# Substitutions in a minibinder against a DMP19 domain protein

The target was the DNA mimic protein DMP19 C-terminal domain-containing protein from Betaproteobacteria.

Target sequence: MPCKGGFRGRIEEGKKRREREREHENSAERKYWLALIDRIYKTPEGIGGLSHAEKTYYAVSCLMGEVYNGGFEQYFSNSSGELYGLALDGLFEFGAEKTAGLLAQAKEVLFGDLPVPTDQSGRQKLMPTLGNDSHPAWGKLDVLDKAFYADTDQLTEKCAVYAAHHKLYKDS

Starting minibinder: MAELSERELRRAKRREQEAHADDPTPDSPEELREQIEEAWREFIESNEPDLSDDELEALLDEYLERNRFWIDVWYFERLSRRR

Here is the predicted structure of the unmutated complex.
């Protein structure tokens, strides 16, 4: 029963993830991430001013944030959805191929063979409305969201490995 | 009370976040996180009233950590709009 696994069903899995992430919270990688976002929103070039590795790290981190917060529906509905191509390519670069498959399937559910529209309103116009809970896309996305949350690729770890490999920040 | 599906919980969470989208930007991502924590505490207490204090705090910690990237991006996005 999906509701039976709601908040309570995820407590033990979340504890293990949070233990790893608390060590990260005080890390040089965390400081880099905050500085990266600040740079993106402070400069007129935005993401365009980043190196390829920086764009990749940012795109995958935004994907994680949106999907963990509100699922693939939220990812494609919000501004981060414009980064779909970078995120997909980045997941392959990370070796997170199962996760890349989930993202590609979510895109197929929502947009079919069409390219993902680059503008937010264009994506939202193609997506089912929030009030239509019976639309078959939502059930398909729920399955993909749950698979993403299970994190069988260990995406957070791979993201950290990628940042270290590309020397995006100096270790202390 | 009837149990909410995971999709209904996500929709409720998104509506709560959107209801606060025009609020003043806090002084730091940490302060924004504190505001989100309080909103989520109220949400969880309403939907899971039988949780122990330890279970409630563990669940809040999980949700805040799962959302840390989103909170950070949202904070700086809102900060850029104030300039």
């Amino acid at each position: 029963m999906p509701c039976k696994g709601g908040f309570r069903g995820r407590i033990e899995e979340g504890k293990k993830r949070r233990e790893r992430e608390r060590e990260h919270e005080n890390s040089a990688e965390r400081k880099y991430w905050l500085a990266l976002i600040d740079r993106i929103y402070k400069t007129p070039e935005g993401i365009g001013g980043l190196s390829h590795a920086e764009k990749t790290y940012y795109a995958v981190s935004c994907l994680m944030g949106e999907v963990y917060n509100g699922g693939f529906e939220q990812y494609f509905s919000n501004s981060s959805g414009e980064l779909y191509g970078l995120a997909l390519d980045g997941l392959f670069e990370f070796g997170a191929e199962k996760t890349a498959g989930l993202l590609a399937q979510a895109k197929e559910v929502l947009f079919g063979d069409l390219p993902v529209p680059t503008d937010q309103s264009g994506r939202q116009k193609l997506m089912p409305t929030l009030g239509n809970d019976s639309h078959p896309a939502w059930g398909k996305l729920d399955v993909l969201d749950k698979a993403f949350y299970a994190d069988t690729d260990q995406l957070t770890e791979k993201c950290a490995v990628y940042a270290a490999h590309h020397k995006l920040y100096k270790d202390s | 009370m009837a149990e909410l599906s995971e999709r209904e919980l996500r929709r409720a969470k998104r509506r709560e976040q959107e209801a606060h989208a025009d609020d003043p930007t806090p002084d730091s991502p940490e302060e924004l996180r504190e505001q989100i924590e309080e909103a989520w505490r109220e949400f969880i207490e309403s939907n899971e009233p039988d949780l122990s204090d330890d279970e409630l705090e563990a669940l809040l910690d999980e949700y805040l950590e799962r959302n840390r990237f989103w909170i950070d991006v949202w904070y700086f996005e809102r900060l850029s709009r104030r300039r």

All structures and binding effects described here were computed, not measured.

## 1. E48D + L51R + R83L

The binder's loop residues Glu48 and Leu51 had no lasting target contact, and its terminal Arg83 grazed the target's Tyr41 and Lys42. Predicted binding was essentially unchanged, so the start remained the running best. Leu83 rested against the target's Lys42 to no evident benefit, while Asp48 and Arg51 stayed unengaged.

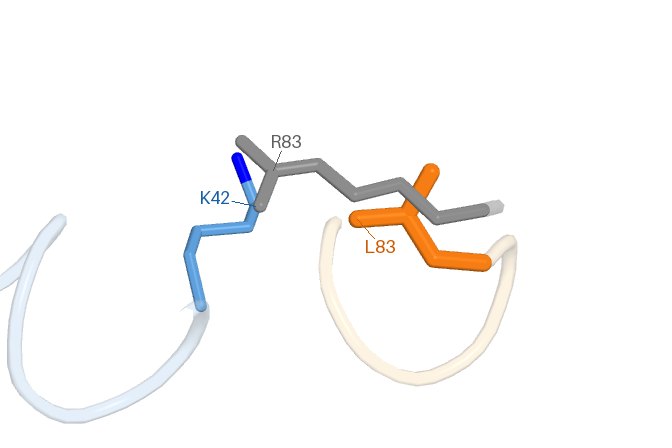
R83L near target Lys42, with the old binder overlaid on the new pose (old side chain gray, new orange, target blue). Here and below, any dashes link polar atoms that lie close in one sampled model; the text counts only contacts that most of the models share.

## 2. R10Y + A58L + R83Q

In the binder's first helix, Arg10 touched the target's Gly70 and formed a salt bridge with its Asp145. Binder Ala58, in the third helix, had no stable contact, and Arg83 only marginal ones. The variant came out behind in the prediction and was dropped. It could not be placed reliably on the target, leaving the cause open.

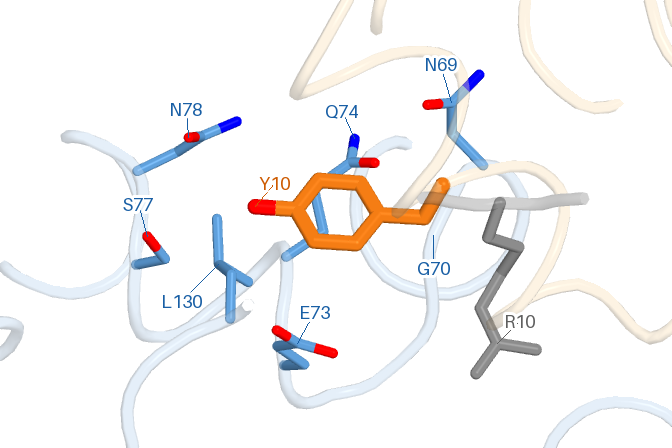
R10Y with target Asn69, Gly70, Glu73 and Gln74.

## 3. R7K + W70K

Binder Arg7 paired with the target's Asp133 and touched its Trp138 and Asp142, while binder Trp70 lay over target Gly65 and Asn69. These substitutions were predicted to impair binding and were discarded. No dependable binding mode emerged. Lysine preserved the charge at 7 but removed a broad ring at 70, plausibly the costlier change.

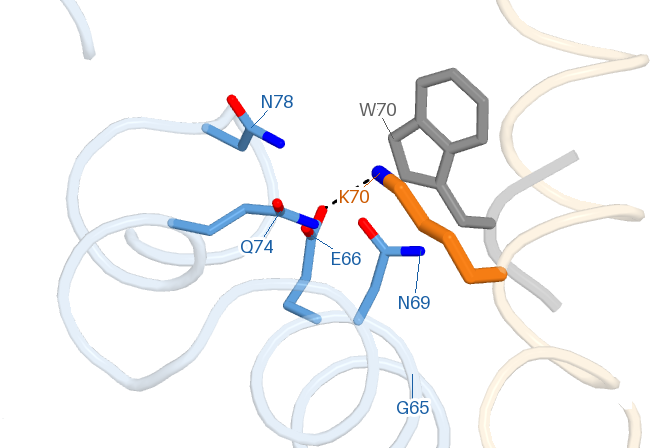
W70K with target Gly65, Glu66 and Asn69.

## 4. R11V + E65D

Binder Arg11 hydrogen-bonded to the backbone of target Leu130 and paired with target Asp133; binder Glu65 had no regular partner. The variant was less likely to bind, by the model, and was rejected. Its placement was uncertain. Valine's side chain could make neither polar link, a possible but untested explanation.

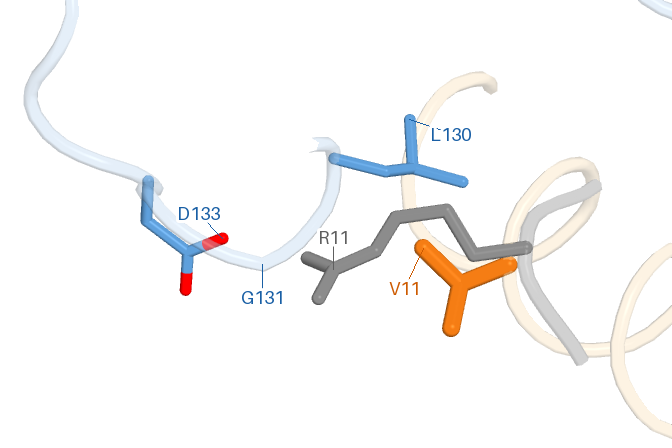
R11V with target Leu130, Gly131 and Asp133.

## 5. E6I + E77D

The binder's Glu6 leaned on target Tyr149, and its Glu77 on target Tyr41. The prediction hardly moved, and the running best stood. Ile6 lost its contact while the shorter Asp77 kept its own, suggesting that neither glutamate was essential.

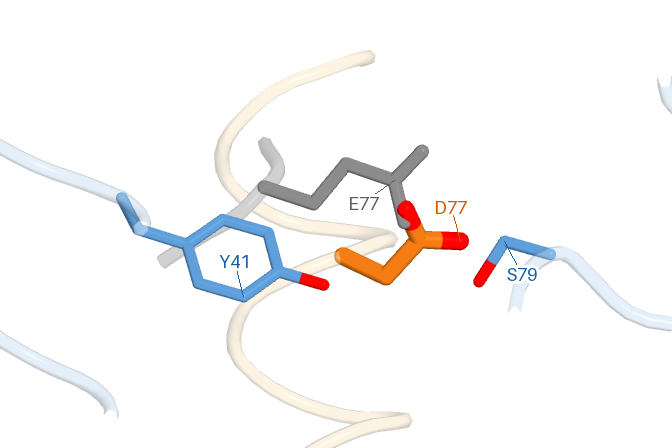
E77D with target Tyr41 and Ser79.

## 6. R14F + A58F + R66W

Binder Arg14 touched target Leu130, Ala58 had no partner, and Arg66 lay against the target's Tyr68 and Tyr149. The result was a predicted loss and was set aside. The model found no convincing arrangement. Three new aromatic rings may have crowded the interface, though none could be singled out.

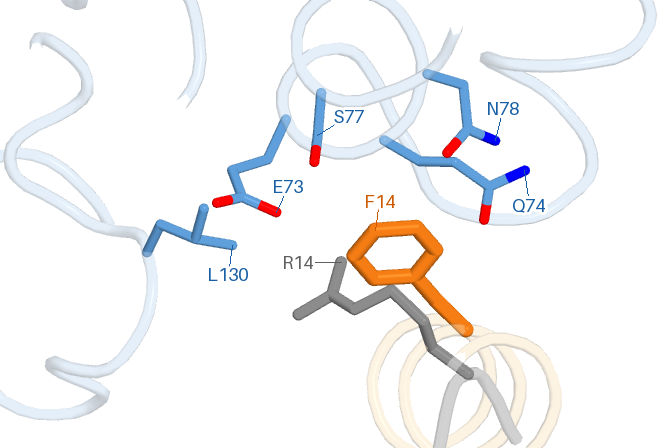
R14F with target Gln74, Asn78 and Leu130.

## 7. W70F + V73H

In the binder's third helix, Trp70 covered target Gly65 and Asn69, and Val73 met target Trp33. The variant came out level in the prediction and was not adopted. Phe70 kept both contacts and added target Glu66. His73 kept its contact, reached target Ile37 and hydrogen-bonded to target Tyr58. Binder Asp72 lost its hydrogen bond to target Trp33, perhaps offsetting these additions.

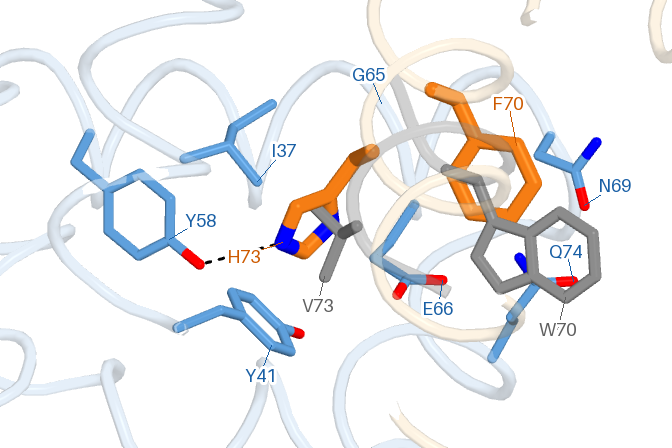
V73H and W70F with target Ile37, Tyr58, Gly65, Glu66 and Asn69.

## 8. V73E + R83L

Binder Val73 sat against target Trp33, and Arg83 brushed target Tyr41 and Lys42. This pair was inferior by the score and was not kept. The complex was poorly defined. Since R83L had been tolerated in step 1, Glu73 was the likelier cause: a negative charge may have suited this largely nonpolar patch less than valine or histidine did.

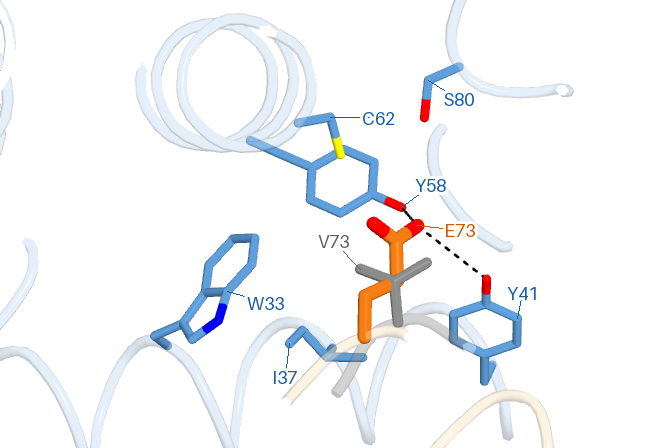
V73E with target Trp33, Ile37, Tyr41 and Tyr58.

## 9. A58V + E77D

Binder Ala58 had no consistent target contact, whereas Glu77 touched target Tyr41. The variant fell behind in the prediction, leaving the start in place. Again the model could not settle on a pose. E77D had been tolerated in step 5, which pointed to Val58. All three enlargements of Ala58 had accompanied predicted losses, hinting at limited room.

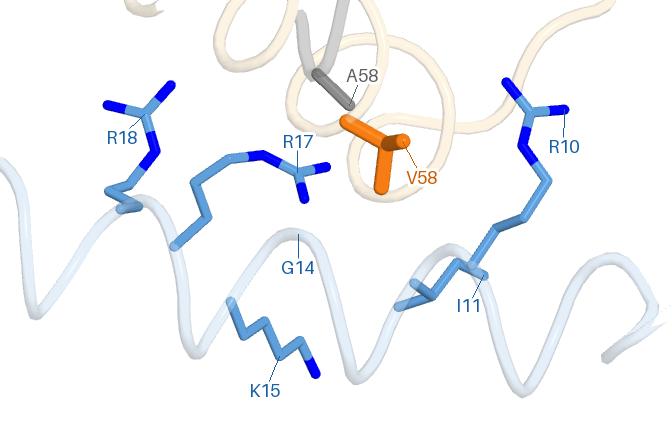
A58V with target Gly14, Arg17 and Arg18.

## 10. F69L + E77K

Binder Phe69 nestled against the target's Trp33, Ser61 and Met64, and Glu77 against its Tyr41. These substitutions were predicted to improve binding and gave a new running best. Leu69 retained the same partners, so a ring appeared unnecessary. Lys77 still touched target Tyr41 and added a hydrogen bond to target Ser79, probably helped by its longer reach. Either substitution could have contributed.

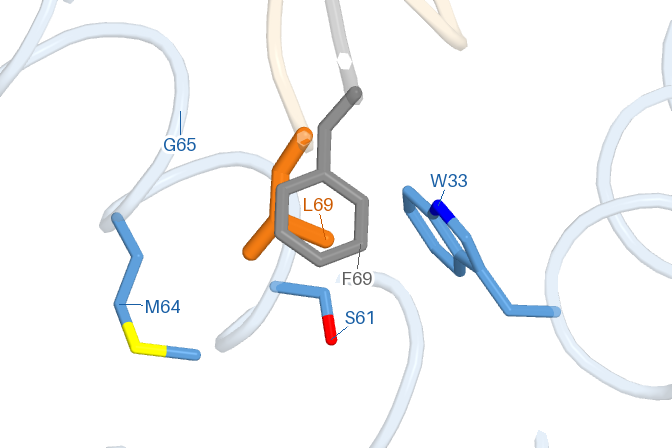
F69L with target Trp33, Ser61 and Met64.

## 11. N67S + R68E + L79E

Binder Asn67 hydrogen-bonded to target Asn69, and Leu79 was unengaged. Binder Arg68 touched target His24 and paired with target Glu25, but pressed against the positive target Arg30. The variant was more likely to bind, by the model, and became the running best.

Ser67 kept the hydrogen bond. Glu68 formed a salt bridge with target Arg30 and a hydrogen bond with target His24. Turning that repulsion into attraction may have outweighed the new like-charge pairings of Glu68 with target Glu25 and Glu79 with target Asp38.

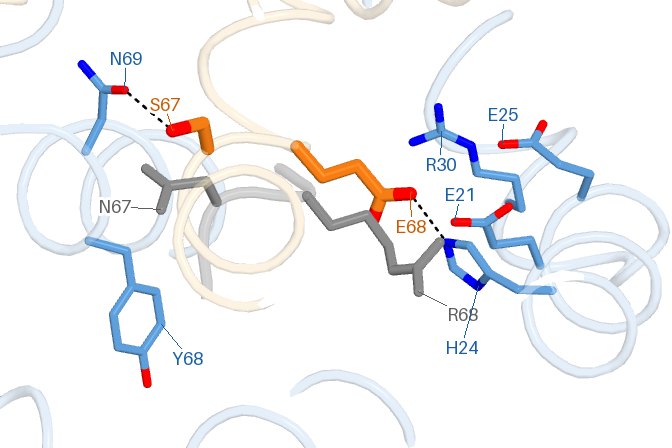
R68E and N67S with target His24, Glu25, Arg30 and Asn69.

## 12. R10A + W70F

Binder Arg10 now hydrogen-bonded to the backbone of target Gly70 and paired with the target's Glu73, Asp142 and Asp145. Binder Trp70 still covered target Gly65 and Asn69. The result was a predicted gain, and both substitutions were carried forward.

Ala10 made no lasting contact, Phe70 added target Glu66, and the binder shifted. Its second-helix Trp40 came to lie against target Tyr68 and Tyr149, hydrogen-bonding to the former's backbone. Less bulk may have allowed this reseating, which would also fit the predicted loss with Tyr10 in step 2.

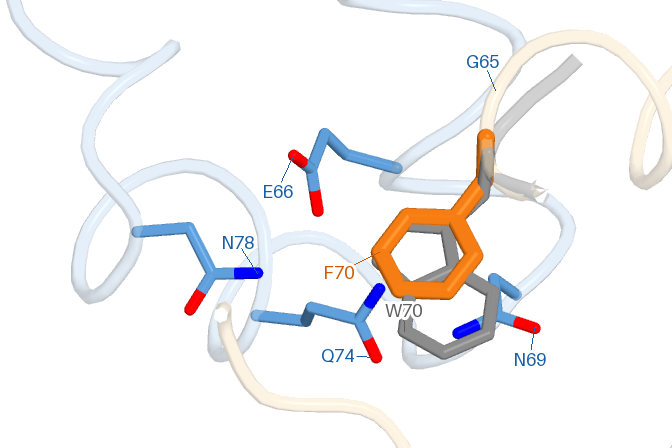
W70F with target Gly65, Glu66 and Asn69.

## 13. R14A + E65R + S80A

Binder Arg14 paired with target Asp133, Glu65 hydrogen-bonded to target His24, and Ser80 touched target Tyr41. Superior by the score, this variant took over as the running best. Ala14 only skimmed target Asn69 and Gln74, while Arg65 and Ala80 preserved their predecessors' contacts. Binder Glu68 renewed its hold on target His24 and Arg30, possibly helping, but the contacts did not clearly explain the result.

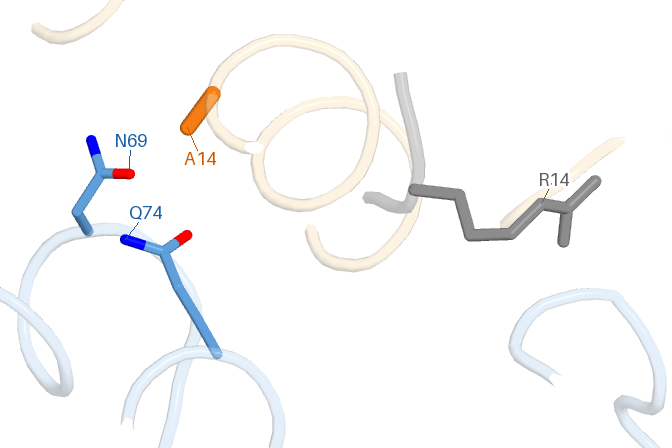
R14A near target Asn69 and Gln74, with the old binder overlaid on the new pose.

## 14. A14H + F76V + R83M

Binder Ala14 lightly touched target Asn69 and Gln74, Phe76 spanned the target's Ile37, Asp38 and Tyr41, and Arg83 lay near the like-charged target Lys42. Predicted binding stayed about the same, so nothing was retained. His14 hydrogen-bonded to target Tyr149 and Met83 leaned on target Lys42, while Val76 lost touch with target Asp38. These effects may have cancelled.

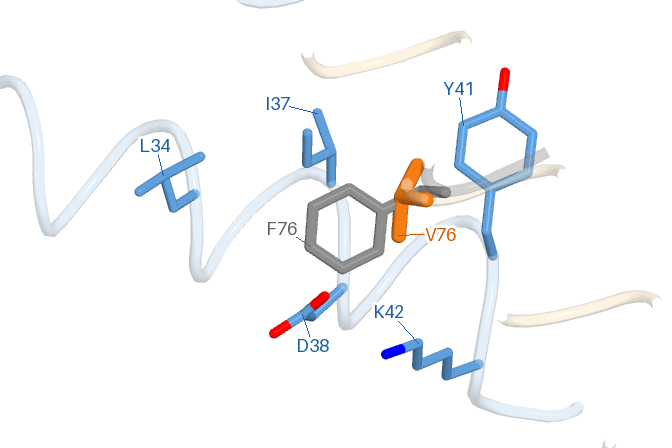
F76V with target Ile37, Asp38 and Tyr41.

## 15. A14H + P29L + L60V

Binder Ala14 grazed target Asn69 and Gln74, Pro29 in the second helix had no partner, and Leu60 just reached target Arg17. The variant came out far behind in the prediction and was discarded. The binder moved, none of the new residues held a contact, and its Phe76 left target Tyr41. With His14 tolerated in step 14, P29L or L60V may have disturbed the binder's own fold.

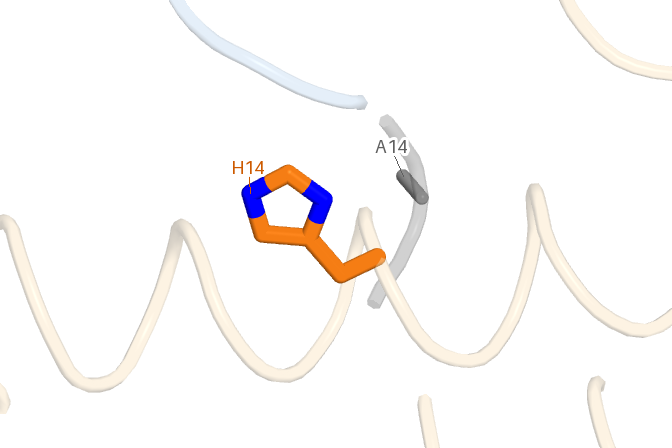
A14H with the old binder overlaid on the new pose and no target residue close enough to draw.

## 16. W40I + D61N

Binder Trp40 engaged target Tyr68 and Tyr149, and Asp61 formed a salt bridge with target Arg20. The score was roughly unchanged, and the running best was kept. Ile40 lost its contacts and Asn61 merely brushed target Arg17. The contacts did not explain this tolerance, which cautioned against crediting step 12 to Trp40 alone.

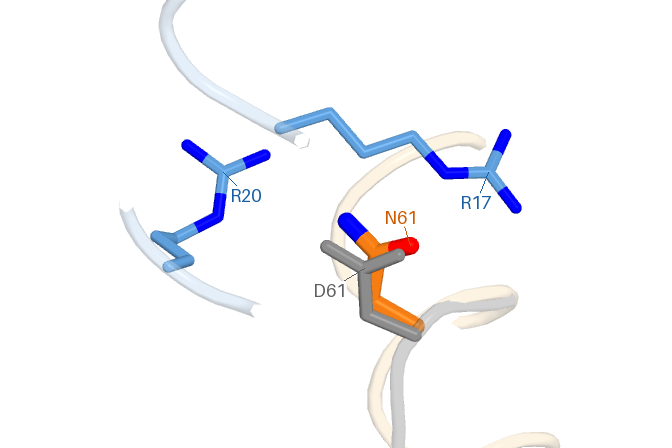
D61N with target Arg17 and Arg20.

## What the predictions favored

The best design came from step 13 and carried R10A + R14A + E65R + N67S + R68E + F69L + W70F + E77K + L79E + S80A. It was far more likely to bind than the start, by the model, and its interface was confidently predicted.

Final minibinder: MAELSERELARAKAREQEAHADDPTPDSPEELREQIEEAWREFIESNEPDLSDDELEALLDEYLRRSELFIDVWYFKREARRR

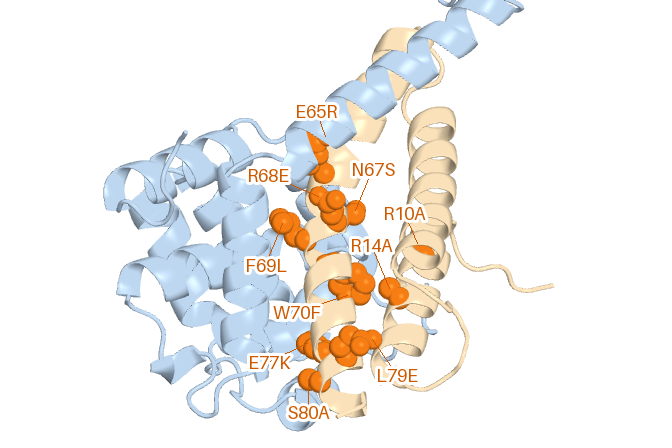
The final complex, with the target pale blue, the binder pale orange and side chains differing from the start as orange spheres.

The binder's third helix carried most of the modelled interface. The predictions favored nonpolar side chains along it: Leu69 against target Trp33 and Met64, a ring at 70 over target Gly65, and Val73 and Phe76 along target Trp33, Ile37 and Tyr41. Around these, the best design placed acids at 68 and 72 against target Arg30, Arg66 against target Tyr68 and Asp151, and Lys77 toward target Ser79. Alanine sufficed at binder positions 10 and 14.

With the caveat that substitutions were always tried in groups, the predictions argued against charge at binder positions 70 and 73, aromatic bulk at 10, anything larger than alanine at 58, and replacing Pro29 and Leu60 together.